The target is methylmalonyl-CoA epimerase from Alphaproteobacteria, an enzyme that interconverts the two epimers of methylmalonyl-CoA. The site is a largely nonpolar stretch of sheet, bordered by loops and short helices that carry charged side chains.

Target sequence: MDNKKVNHIAIAVPNIEKAALSWEKALGMEKSEIMILKDHGVKVVFLEFANLKIELLEPLNNESPITKFLKKNPKGGIHHICFEIKNIRDTIKVLKEKKINILGDGNPKNGAHEKPVIFLHPNDLSGTLVELEET

Starting minibinder, 63 residues: SEMEALLREMAEALRSDDYQSAWALRYLAYEVIREALSSDDPERKAEYRRYEEEVREIFRRFN

The binder's second helix supplies most of the interface, laying Q20, W23, A24, Y27 and L28 across a surface that includes target H79, F119 and L129. Helix 1 reaches target G104, D105 and K109, while helix 3 meets target E63, P65 and K68. All structures and binding outcomes here are predictions from modeled interfaces, not measurements. Each design is compared with the parent sequence, meaning the best one so far.

## Design 1: A22I+L25F

A22I+L25F, in helix 2, is predicted to impair binding. The larger side chains keep their respective partners, target P65 and L103, but binder S21 leaves L103 and binder E9 loses its hydrogen bond to target G104. The added bulk may shift the helix, though neither replacement is tested alone.

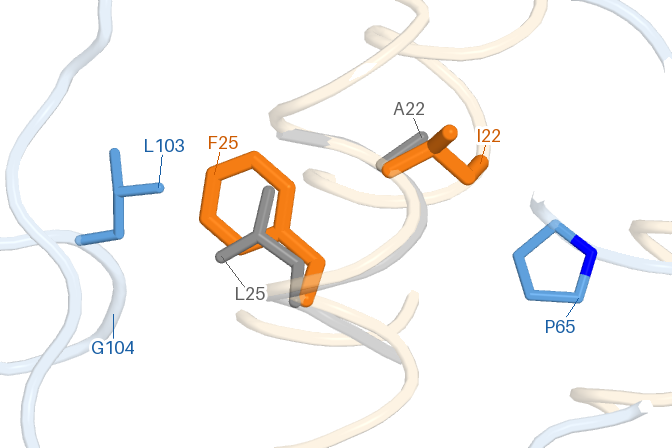
A22I and L25F near target P65, L103 and G104, with old side chains gray, new ones orange and target residues blue. Throughout, dashed lines are the polar contacts of just the one model drawn; the text goes by what most predictions agree on, which may be fewer bonds.

## Design 2: A36V

With A36V, predicted binding is essentially unchanged. Neither alanine nor valine at this helix 2 position makes lasting contact with the target, and the parent sequence keeps alanine.

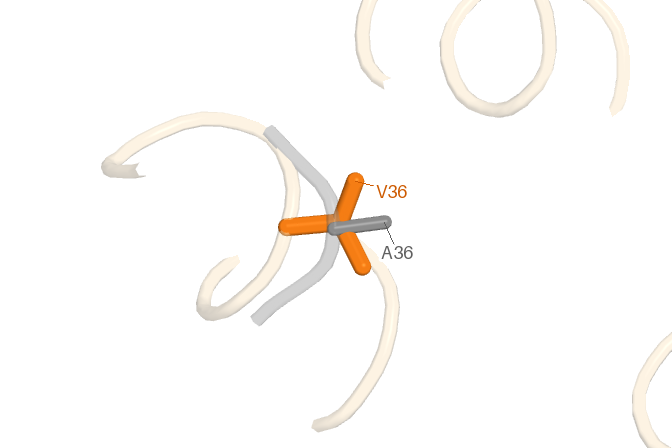
A36V, with no target residue near enough to draw.

## Design 3: R34M

R34M is expected to bind about as well as the parent sequence and is not retained. A salt bridge from helix 2 to target D39 gives way to simple packing against that residue, suggesting that the charge pair contributes little net benefit.

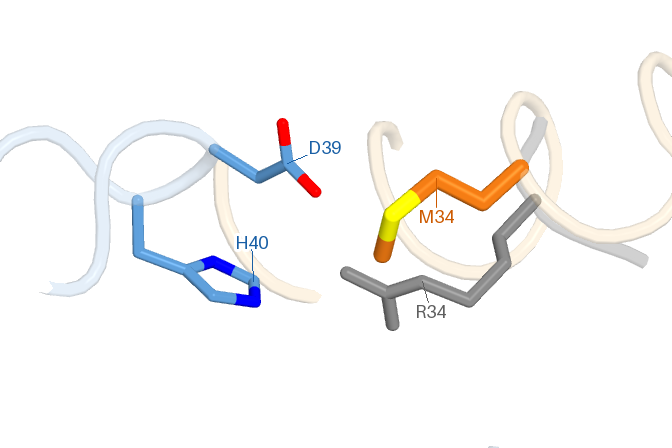
R34M beside target D39 and H40.

## Design 4: Q20E+A22E+L28R

Q20E+A22E+L28R is predicted to diminish binding sharply. In the parent sequence, Q20 lies against target F69, H79 and L129, A22 against target P65, and L28 against target K109 and F119. The variant cannot be placed reliably, so its contacts are unknown. Burying new charges, including an arginine beside a target lysine, is a plausible cause.

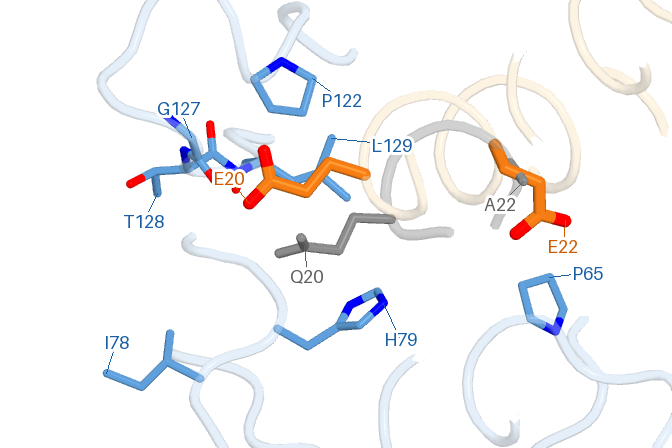
Q20E and A22E overlaid on the parent sequence's pose, near target P65, H79 and L129.

## Design 5: E31A

E31A is predicted to improve binding and enters the parent sequence. The helix 2 glutamate rests on target N110, whereas alanine meets target K109. Binder R26 also gains a hydrogen bond to the target D39 backbone, and binder L28 reaches target L103. Removing a carboxylate that has no salt bridge to the target probably lowers the cost of shedding water and lets the helix settle.

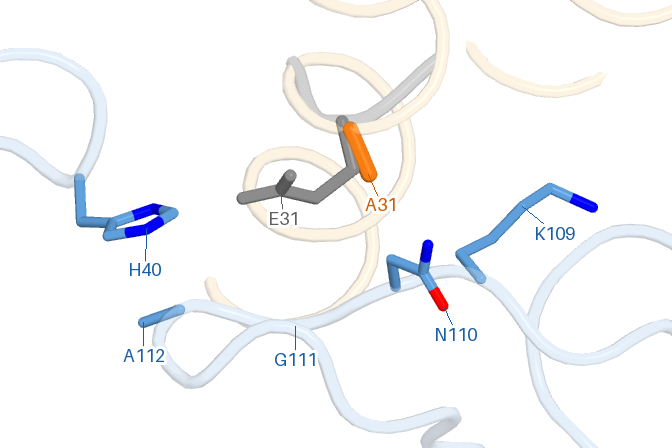
E31A near target K109, N110 and G111.

## Design 6: Q20M

Q20M makes no appreciable difference to predicted binding, so glutamine stays. Methionine preserves the packing on target F69, H79 and L129 but cannot make the hydrogen bond to the H79 backbone. Either packing matters more here, or new polar contacts elsewhere, such as binder D17 with target K68, compensate.

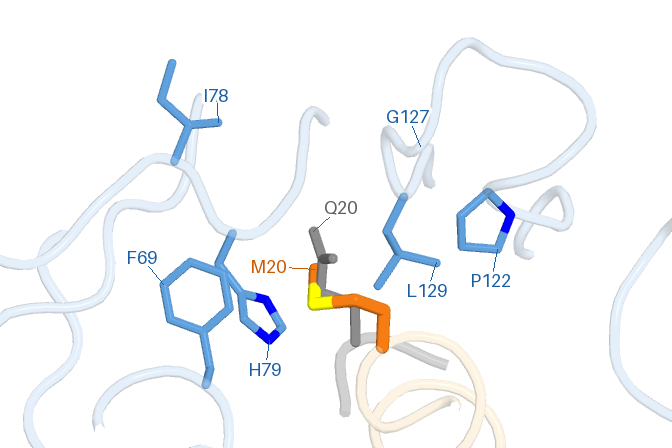
Q20M among target F69, H79, P122 and L129.

## Design 7: L25M+R60K+F62D

L25M+R60K+F62D is expected to be a weaker binder. M25 still covers target L103. In helix 3, K60 touches target E63 without arginine's salt bridge, while D62 keeps the backbone hydrogen bond to target K68 and adds packing there. The lost salt bridge may matter, but its effect cannot be separated from the other changes.

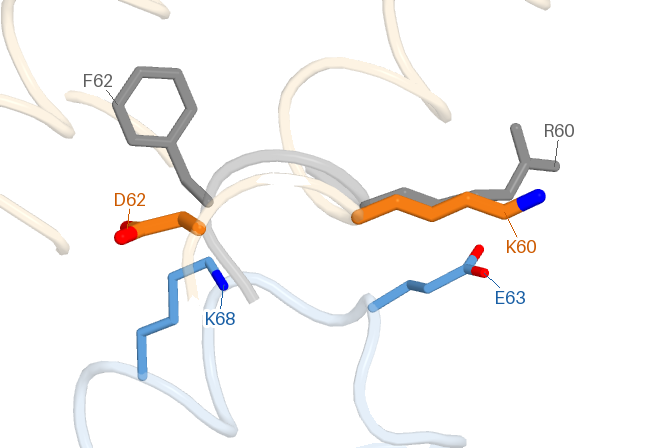
R60K and F62D with target E63 and K68.

## Design 8: W23A+Y30I+R34K

For W23A+Y30I+R34K, predicted binding holds about level, and the parent sequence stands. Tryptophan spans target P65, I66, H79, H80, F119 and L129, yet alanine retains only P65, and K34 gives up the salt bridge to target D39. Meanwhile I30 adds target H40, and binder Y27 gains packing on target A112 and V117. These gains may offset the missing ring, or tryptophan may contribute less than its footprint suggests.

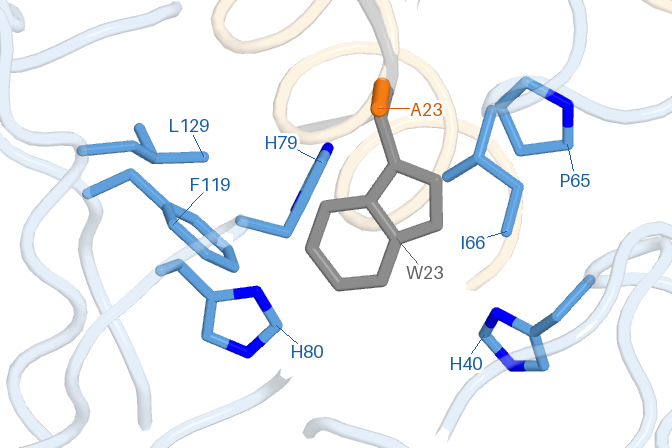
W23A facing target P65, I66, H79, H80, F119 and L129.

## Design 9: D17W+D18E

The loop replacements D17W+D18E are predicted to diminish binding. Position 17 only grazes target K72 before and after, while position 18 stays marginally in touch with target H121 and leaves P122. Binder Y19 loses its packing on target K72, but these small differences do not clearly explain the result.

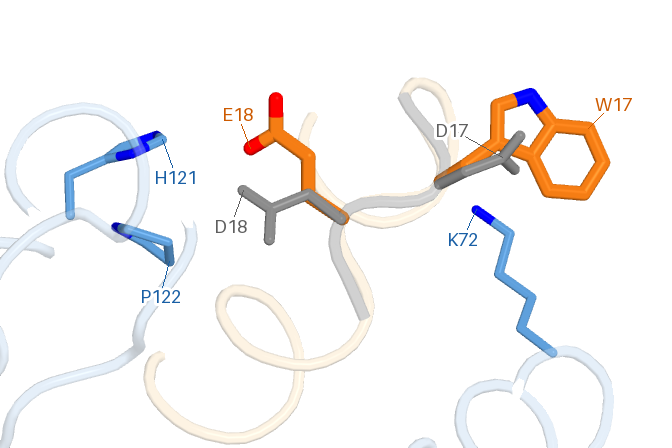
D17W and D18E near target K72, H121 and P122.

## Design 10: D18I+R60F+F62M

D18I+R60F+F62M is expected to be a much weaker binder. No dependable bound arrangement emerges. Phenylalanine cannot reproduce the R60 salt bridge to target E63, and isoleucine may disturb the loop near target H121 and P122, where aspartate could cap helix 2. The fate of the backbone hydrogen bond from position 62 to target K68 is unknown.

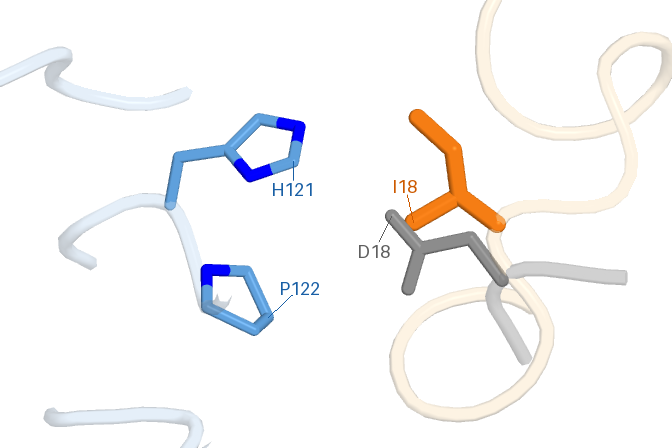
D18I overlaid on the parent sequence's pose, beside target H121 and P122.

## Design 11: Q20I+Y27F+R34K

Together, Q20I+Y27F+R34K are predicted to impair binding. I20 and F27 preserve and extend their packing but lose hydrogen bonds to the backbones of target H79 and A112, respectively. K34 pairs with target E114 instead of D39, and binder R26 also releases D39. Since other designs tolerate changes at 20 and 34, the tyrosine hydroxyl is a reasonable suspect, although branched isoleucine could also fit poorly.

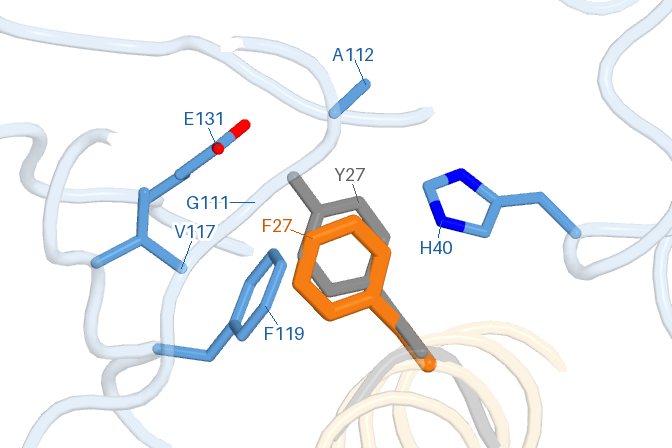
Y27F among target H40, G111, A112, V117 and F119.

## Design 12: L6Q+F59G

L6Q+F59G leaves predicted binding much as it is, and neither replacement is kept. Q6, like leucine, only skims target G104. Glycine gives up the ring's contact with target P65, but binder Y19 and A22 now lie against that proline, perhaps making up the loss.

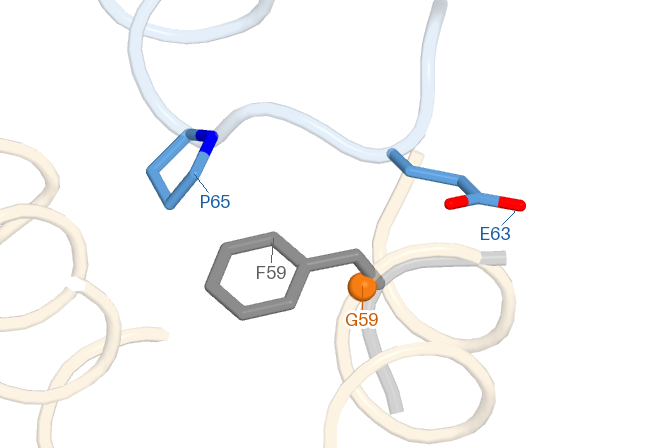
F59G beside target E63 and P65.

## Design 13: L6Y+L14F

L6Y+L14F is predicted to boost binding, and both replacements join E31A in the parent sequence. These helix 1 leucines make little or no target contact, whereas Y6 lies on target G104 and F14 reaches target K68. Flat rings suit both the exposed backbone of a glycine and the aliphatic stem of a lysine. Either may help, as may a new salt bridge from binder R56 to target E63.

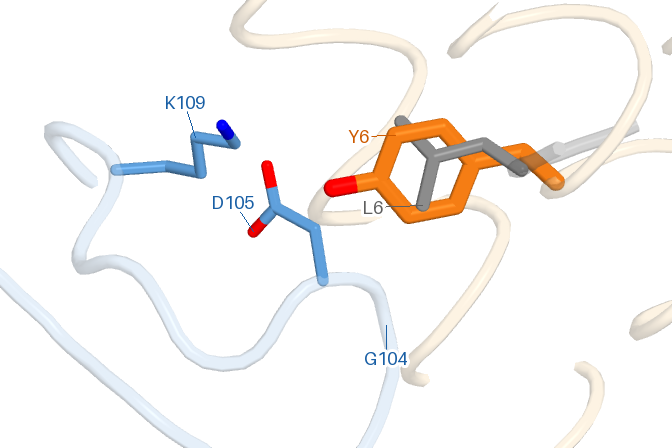
L6Y near target G104, D105 and K109.

## Design 14: D18S+Y19F+L28V

D18S+Y19F+L28V is predicted to impair binding severely. S18 remains peripheral, F19 loses target F69, and the shorter V28 no longer reaches target L103. Binder F14, A31 and R56 also lose their respective contacts with target K68, K109 and E63. Such scattered losses suggest that the whole binder sits less snugly, without identifying one responsible replacement.

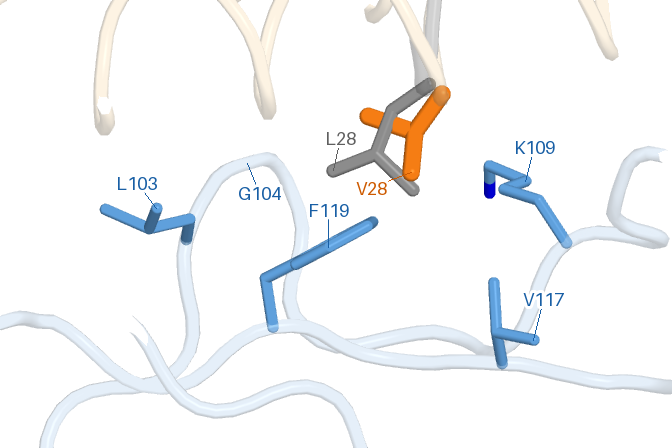
L28V among target L103, K109, V117 and F119.

## Design 15: A5I+A11R+V32A

A5I+A11R+V32A is expected to be a stronger binder and becomes the parent sequence. Unlike alanine, I5 reaches target G104 and D105, while position 11 stays out of contact. A32 largely withdraws from target K109, which now forms a salt bridge with binder E35. The added packing and charge pairing may outweigh the losses, which include binder F14 on target K68 and binder L28 on target L103.

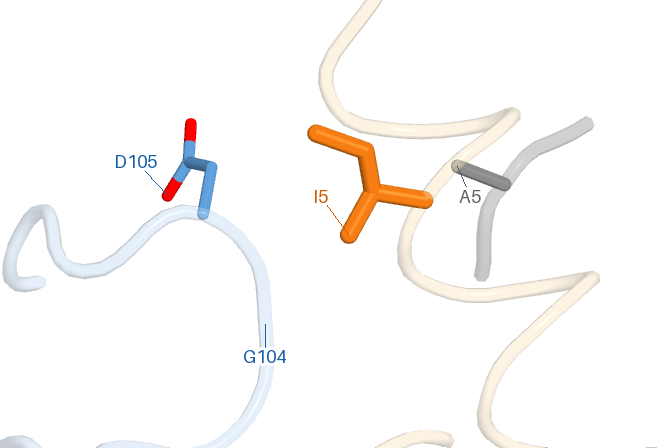
A5I beside target G104 and D105.

## Design 16: Y19F+R26Q+Y27H

The combination Y19F+R26Q+Y27H is predicted to diminish binding. F19 keeps its partners and adds target P65, but Q26 loses both firm packing on that proline and the hydrogen bond to the target D39 backbone. H27 hydrogen-bonds to target H40 instead of the A112 backbone. The shorter side chains may fail to reach these backbone anchors, though the missing hydroxyl at 19 could contribute.

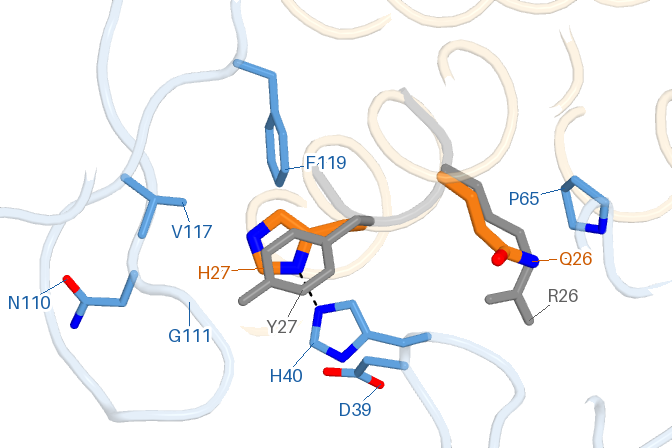
R26Q and Y27H near target D39, H40, P65 and F119.

## What the target favors

The best is design 15, which carries A5I+L6Y+A11R+L14F+E31A+V32A. Its interface is modeled with confidence, and it is expected to be a much stronger binder than the starting design.

Final sequence: SEMEIYLREMREAFRSDDYQSAWALRYLAYAAIREALSSDDPERKAEYRRYEEEVREIFRRFN

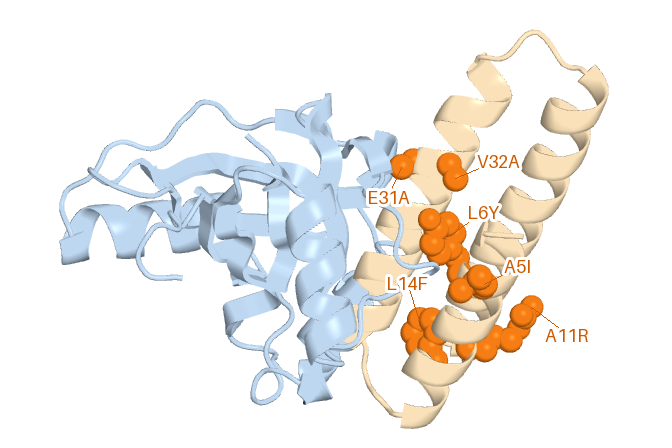
The final complex, with the target pale blue, the binder pale orange and side chains that differ from the start as orange spheres.

The predictions favor a central helix that presents uncharged side chains at 20, 23, 24 and 28 to the surface around target F119 and L129. Glutamine or methionine serves at 20. Around this core they favor Y19 and L28 for packing, and R26 and Y27 for hydrogen bonds to the target backbone, although that evidence comes from combined replacements.

Alanine in place of glutamate at binder position 31 is the only individually isolated gain. Grouped replacements also support large hydrophobic or aromatic side chains at 5 and 6 against target G104, and a small residue at 32, which may leave room for binder E35 to pair with target K109. Binder R34 is replaceable, as are W23 and F59 in the combinations tried.

The predictions disfavor combinations that add charges to the central face, enlarge binder positions 22 and 25 together, replace the loop residue D18, or remove the salt bridge from R60 to target E63.